# Substitutions in a minibinder against a Pseudovibrio CopG domain protein

The target was the ribbon-helix-helix protein CopG domain-containing protein from Pseudovibrio.

Target sequence: MTFRGNARNSKTTTTLSVRLEEQTECSLEVRALALGTTKSVVARQLIHDGLNVSGTRAVSDELLDRITIQLDENIQKLDALIELALSAAHLFNSSSEDQ

Starting binder: SKKEIFIELYYYLKALKIKNKSLKDELKKIKNKEYSKERQERIEEIQKDIREDSKRANSLYISIIKELNS

Backbone model:
Amino acid sequence: MTFRGNARNSKTTTTLSVRLEEQTECSLEVRALALGTTKSVVARQLIHDGLNVSGTRAVSDELLDRITIQLDENIQKLDALIELALSAAHLFNSSSEDQ
Amino acid sequence: SKKEIFIELYYYLKALKIKNKSLKDELKKIKNKEYSKERQERIEEIQKDIREDSKRANSLYISIIKELNS
Repeated sequence: MTFRGNARNSKTTTTLSVRLEEQTECSLEVRALALGTTKSVVARQLIHDGLNVSGTRAVSDELLDRITIQLDENIQKLDALIELALSAAHLFNSSSEDQ
Repeated sequence: SKKEIFIELYYYLKALKIKNKSLKDELKKIKNKEYSKERQERIEEIQKDIREDSKRANSLYISIIKELNS
């Protein structure tokens, strides 16, 4: 057995080092001061919000809903085509007069 | 025979219906935040199978039209 020994992540965090433009760092510092916290906390929250953007999630939900509606329409069309295929098969049974 | 062609088309159409329902179910799980690599791979497989079955159903339809016109 060759399990790599990777356990599920339950309590791990990692450190990311990024180079920021001076203007960006100043903006983080101003926000941190206004919120009574640190630049690192603000940056982490902004990255989290960016990756989890409610607007992006809302758009994704809208896209999924549109695709679901299209799939329902496909199913309805397929039901109609299935009935036609069965009816056509019955017609060829009647047409087997070609003894 | 023409009857056999319509029966084969019927089976592909039923397969397409089942796969469209399965795709809808998988997408509902994505909407409920049940993300996984395995689910994404299943969705891609279903989409591939739908494309393949659609091509075969269309080929059968074209064959029917050609036979009726001859």

All structures and binding outcomes here were predicted by computer, and none was measured.

## Along the binder's first helix

The first mutant combined K2A, K14R, K24E and L27E, and it was predicted to bind far less strongly than the starting design. No reliable complex emerged. The binder's Lys24 had formed a salt bridge with the target's Asp72, and its Leu27 had rested on the target's Leu64 and Ile67. Glutamates there could have brought repulsion and buried charge, although no substitution was tested alone.

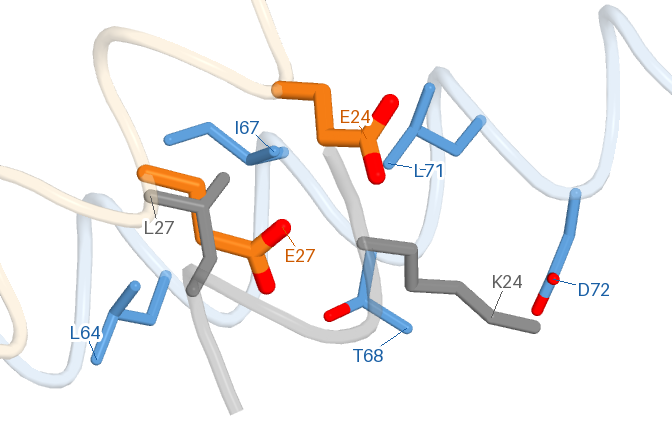
L27E and K24E near the target's Leu64, Ile67 and Asp72, with old side chains gray, new ones orange and target residues blue. Throughout, dashed lines are the polar contacts of just the one model drawn; some don't hold up in repeat predictions, and the text doesn't count them.

Our model suggested that K2W greatly enhanced recognition of the target, and this mutant became the running best. Like the lysine, Trp2 lay against the target's Phe92, where an indole could offer a broader nonpolar face. The pose also shifted: the binder's Leu9 reached the target's Ala85 and its Arg39 hydrogen-bonded to the target's Ser60, so the gain may not have been purely local.

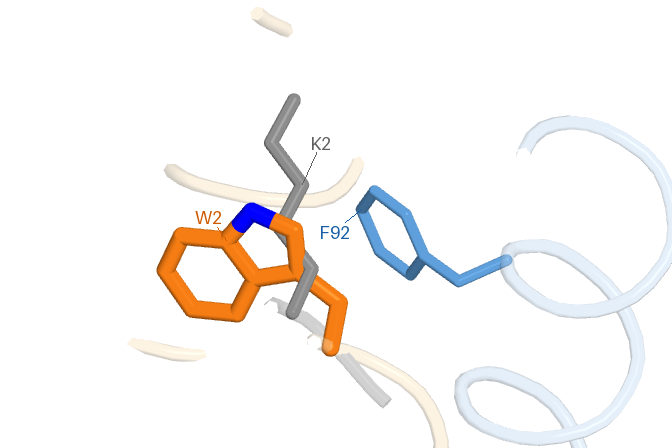
K2W beside the target's Phe92.

With F6N, K21L, N32L and I43L together, predicted binding held, and the running best stayed. The binder's Phe6 had covered the target's Ala88, Ala89 and Phe92, whereas Asn6 only grazed that end of the helix. Leu21 kept the lysine's contact with the target's Ile75, residue 32 stayed out of the interface, and residue 43 traded the target's Leu63 for Ile67. Either the ring at position 6 was dispensable or the other changes compensated.

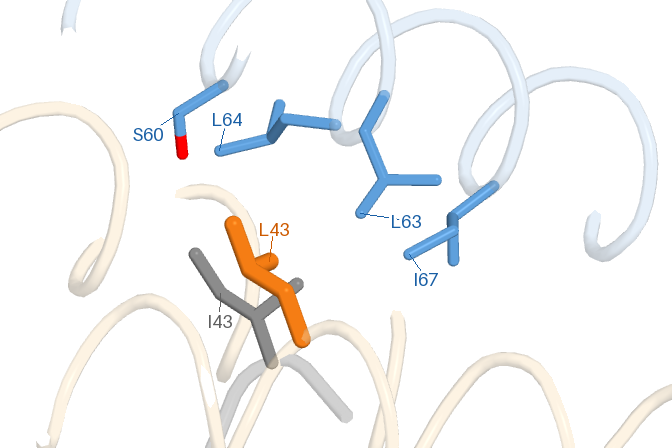
I43L near the target's Leu63, Leu64 and Ile67.

Computed affinity after W2K, K3H, F6L and I50A stood above that of the running best, and all four were carried forward. The restored Lys2 still met the target's Phe92. His3 gave up a hydrogen bond to the target's Asn93 but packed against it, Ala89 and Phe92, while Leu6 kept the phenylalanine's partners. On the binder's second helix, Ala50 retained the target's Leu71 and a backbone hydrogen bond to Asn74. Smaller side chains may have let the helices settle together, but no one substitution could be credited.

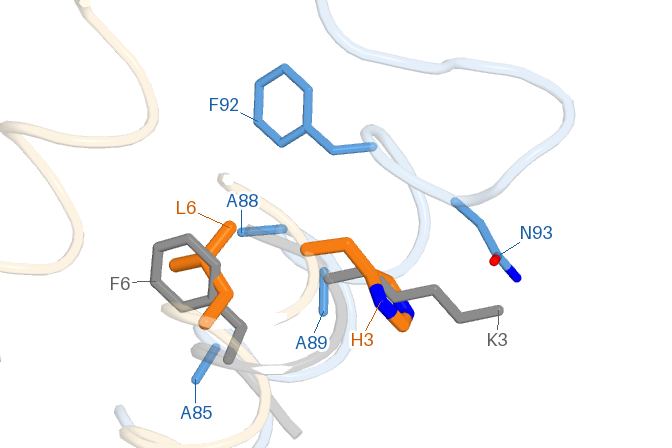
F6L and K3H near the target's Ala88, Ala89, Phe92 and Asn93.

## The central polar contacts and the periphery

When Q40N was introduced, the modelled complex was essentially no different, and Gln40 stayed. Neither amide made a lasting contact with the target, which probably explained why shortening the side chain mattered so little.

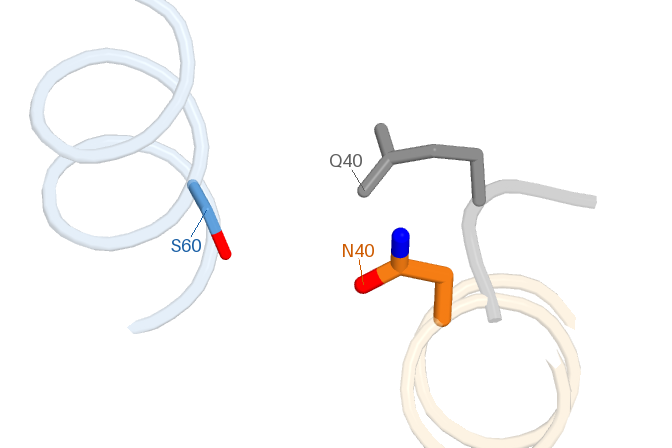
Q40N with the target's Ser60.

The mutant carrying S1G, K24R, R39Y and I64F seemed, in the model, to bind less strongly than the running best and was dropped. Arg24 preserved the salt bridge to the target's Asp72, while Gly1 and Tyr39 made no stable contact. The binder's Phe64 met the target's Leu84 and Ala85 as the isoleucine had, but the binder's nearby Leu68 lost the target's Ala88. The larger ring may have disturbed that packing, though the contacts gave no clear cause.

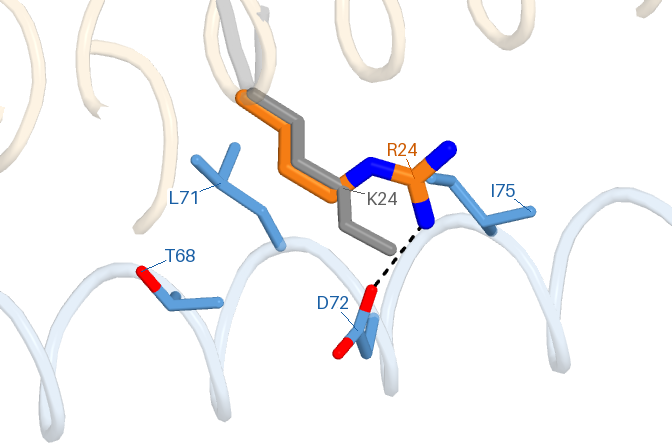
K24R near the target's Leu71, Asp72 and Ile75, with the old binder laid onto the new pose.

The model suggested that K2E, K17L, I43L and Q47N together had little effect on recognition, and none was kept. Leu17 lost the lysine's salt bridge to the target's Asp79 but still touched Ile75, Leu78 and Ile82, hinting that the lysine's aliphatic stem did much of the work. Glu2 remained on the target's Phe92, and both Leu43 and Asn47 contacted its Ile67.

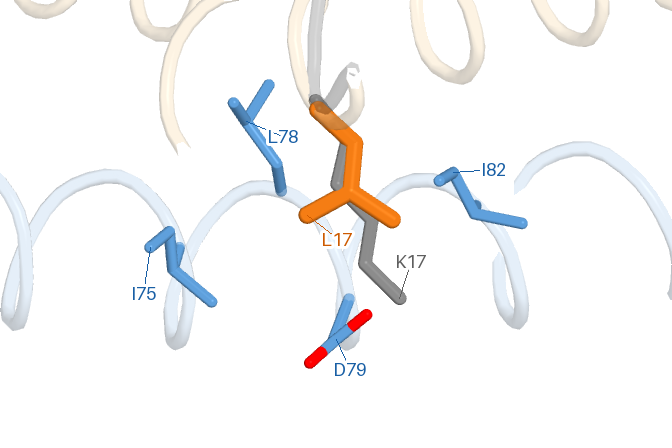
K17L among the target's Ile75, Leu78, Asp79 and Ile82.

## The binder's second helix

Predicted binding with L68M held steady, so the leucine was retained. The binder's Met68 lay on the same target residues, Ala88 and Phe92, as one might expect of a hydrophobic side chain of similar size.

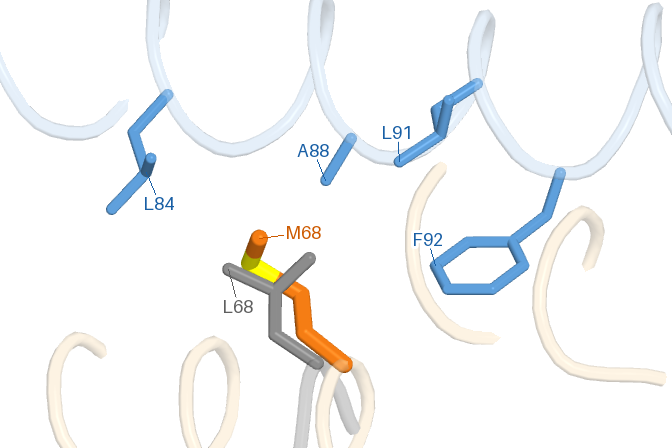
L68M near the target's Ala88 and Phe92.

Expected affinity after K66D stood level with that of the running best, which was unchanged. Residue 66 of the binder had no persistent target contact in either form, so the charge reversal presumably went unfelt.

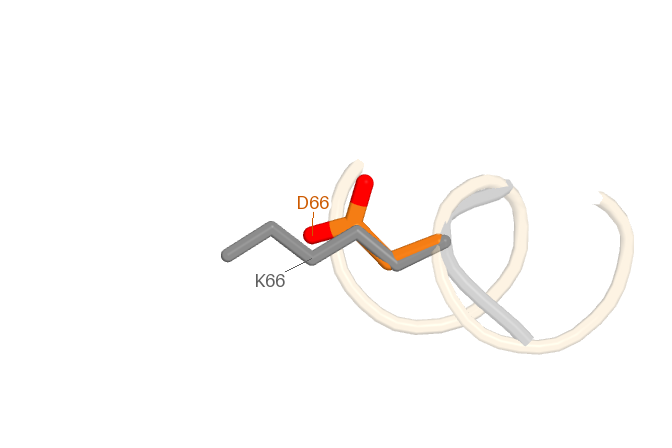
K66D, with the old binder laid onto the new pose and no target residue close enough to draw.

When S54A was introduced, the predicted complex was about as tight as before, and the serine stayed. Its hydroxyl had hydrogen-bonded to the target's Lys77, whereas alanine only brushed Gln70, Asn74 and Lys77. That bond apparently contributed little, perhaps because water could serve the lysine equally well.

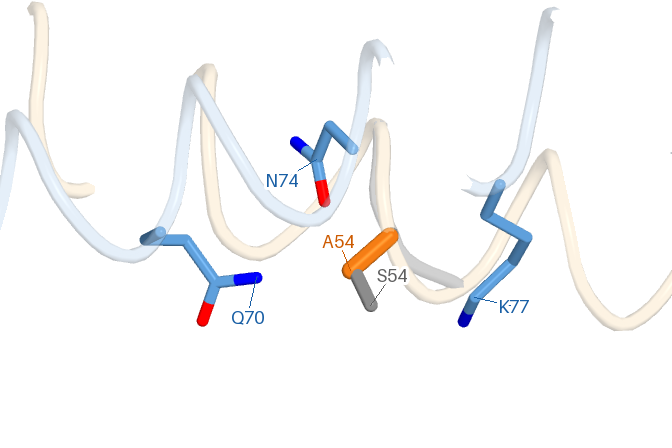
S54A near the target's Gln70, Asn74 and Lys77.

## The target's hydrophobic stripe

It seemed from the prediction that the mutant with N20S, K31T, A50T and I64K bound far less strongly than the running best, and it was discarded. Ser20 lost the asparagine's hydrogen bond to the target's Asn74 and its contact with Leu71. Thr31 scarcely reached the target's Leu64, and Thr50 added bulk beside its Gln70. The binder's Lys64 left the target's Leu84 and Ala85, a nonpolar patch ill suited to a charge. Several of these changes may have added up.

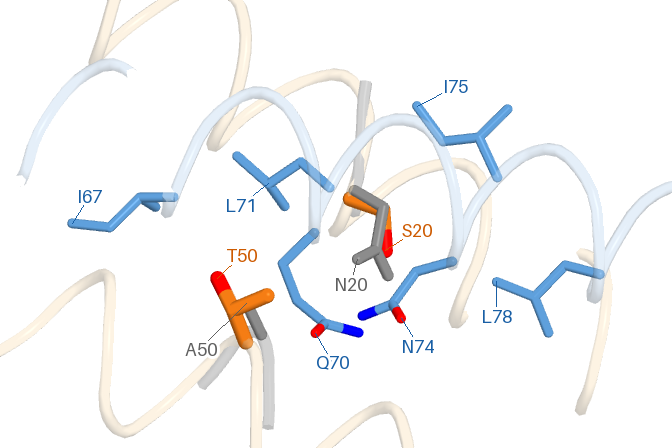
A50T and N20S near the target's Gln70, Leu71, Asn74 and Ile75.

Our model indicated that L6A did not appreciably affect recognition, and Leu6 was kept. Alanine no longer reached the target's Phe92 but still met Ala88 and Ala89. Along with the earlier asparagine mutant, this suggested that binder position 6 did not need a large side chain.

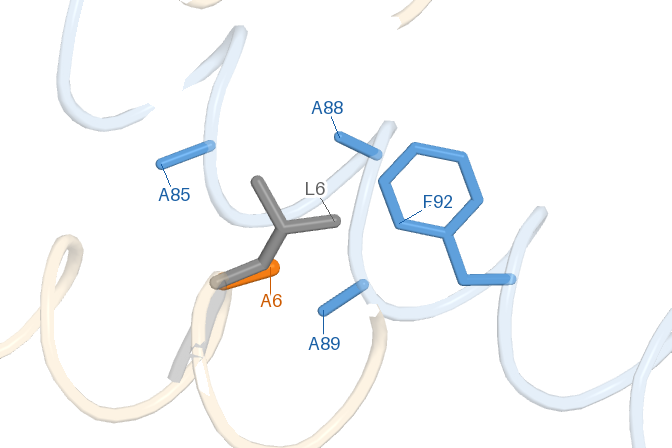
L6A near the target's Ala88, Ala89 and Phe92.

Predicted binding worsened sharply with K2N, L16K, I46Q and Q47W, which were all rejected. There was no trustworthy pose to inspect. The binder's Leu16 had packed against the target's Leu78, so lysine may have put a charge on a greasy surface. Trp47 may have crowded the target's Ile67, and Gln46 may have weakened the binder's own core.

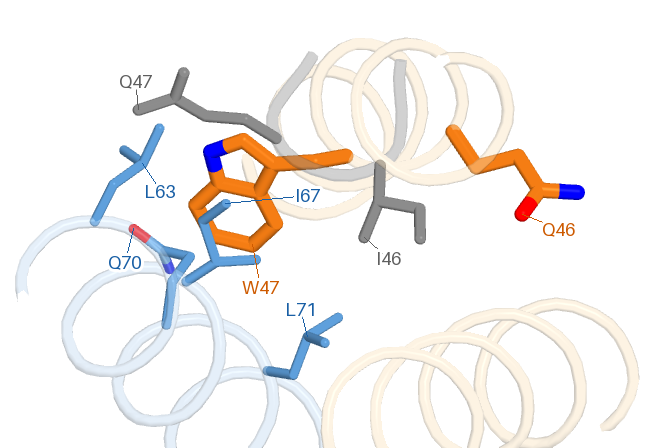
Q47W and I46Q near the target's Ile67 and Leu71, with the mutant laid onto the earlier design's pose.

Computed affinity after Y10E, L23Y, L27K and A57P fell far below that of the running best, which stayed in place. This mutant also lacked a dependable pose. The binder's Tyr10 had covered the target's Ile82 and Leu86, its Leu23 the target's Leu71, and its Leu27 the target's Leu64, Ile67 and Thr68. Two of those hydrophobic contact residues were now charged, and proline could have broken the binder's second helix.

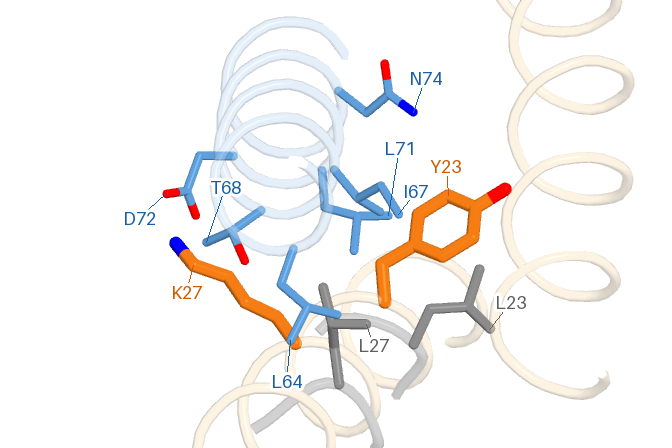
L27K and L23Y near the target's Leu64, Ile67 and Leu71, with the mutant laid onto the earlier design's pose.

When L13F was introduced, the modelled complex was no tighter or weaker to speak of, and Leu13 stayed. The ring added the target's Leu78 and Ala85 to the existing contacts with Leu81 and Ile82. However, the binder's Ile64 lost Ala85, so the packing may simply have been redistributed.

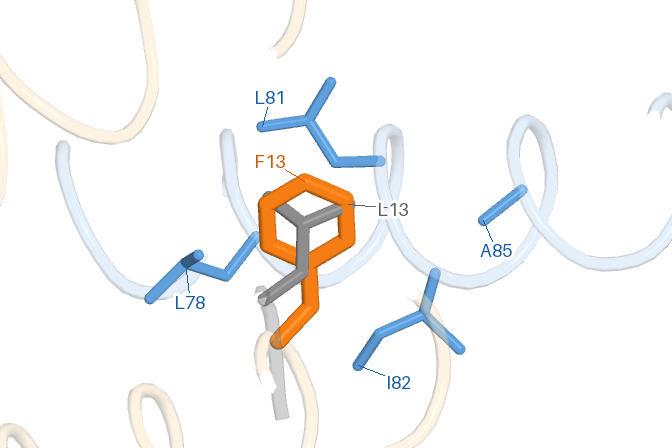
L13F among the target's Leu78, Leu81, Ile82 and Ala85.

The mutant with H3R, L27Y, A50L and I64Y appeared to bind far more weakly in the model and was set aside. Arg3 lost the histidine's hold on the target's Ala89, Phe92 and Asn93. Tyr27 hydrogen-bonded to the backbone of the target's Leu64 but gave up packing on that residue and Thr68. Leu50 added contact with the target's Gln70, while the binder's Tyr64 kept the target's Leu84 and lost Ala85. The extra bulk may have prised the helices apart.

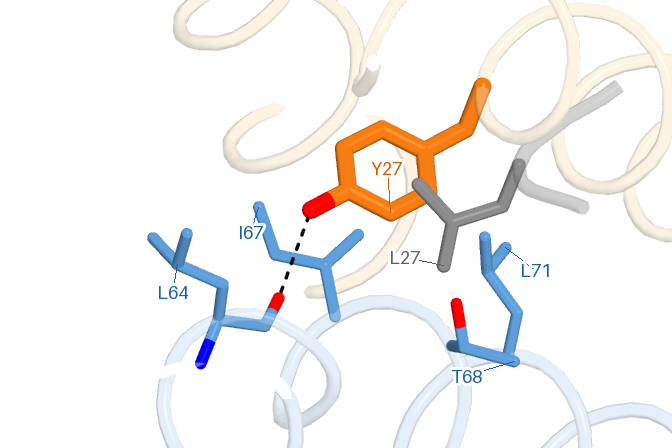
L27Y near the target's Leu64, Ile67 and Thr68.

The model suggested that L68Y left recognition much as it was, and it was not adopted. The binder's Tyr68 kept the target's Phe92 and exchanged Ala88 for Leu91, so this end of the interface apparently had room for a ring.

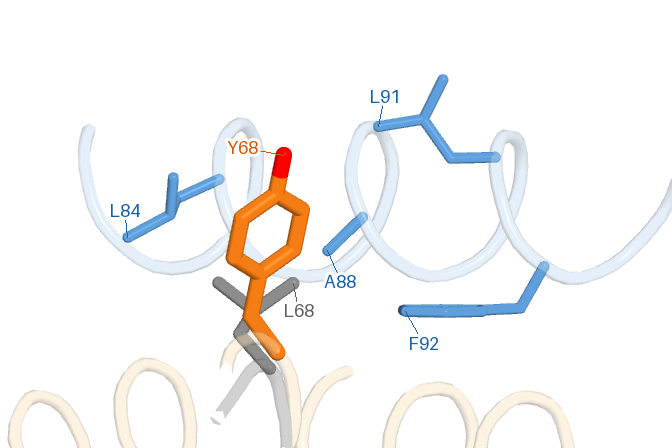
L68Y near the target's Ala88, Leu91 and Phe92.

## What the target wants

The best design overall was the fourth mutant, which differed from the start by K3H, F6L and I50A. It had a confidently modelled interface and was predicted to bind far better than the starting design.

Final binder: SKHEILIELYYYLKALKIKNKSLKDELKKIKNKEYSKERQERIEEIQKDAREDSKRANSLYISIIKELNS

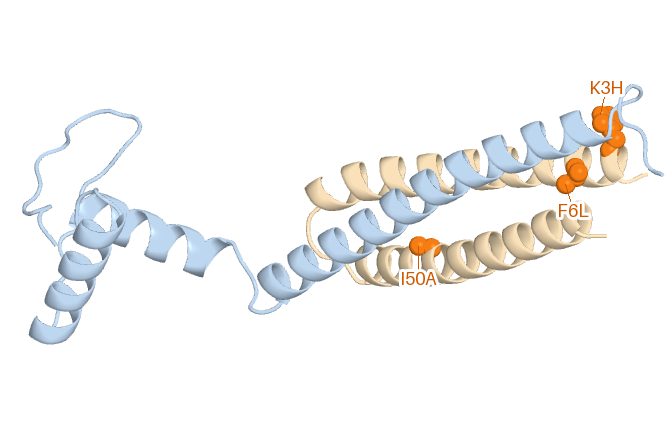
The final complex, with the target pale blue, the binder pale orange and side chains that differ from the start as orange spheres.

The predictions favored a binder whose two helices covered the target's hydrophobic stripe from Leu63 to Phe92. The binder's Tyr10, Leu13, Leu16, Leu23, Leu27, Ile43 and Ile64 supplied much of that nonpolar cover. Around it, the favored design had His3 near the target's Phe92, Asn20 against its Asn74, a positive residue at binder position 24 facing its Asp72, and a small residue at binder position 50 beside its Leu71. These preferences were inferred from combined substitutions.

Binder positions 6, 13 and 68 accepted nonpolar side chains of different sizes, and the tested changes at 40, 54 and 66 made little predicted difference. Tryptophan at position 2 helped greatly in the starting design, although the best design did without it. The predictions argued against charges on the hydrophobic face, extra bulk at binder positions 27, 50 and 64, and proline within a helix, with the caveat that each was seen only alongside other substitutions.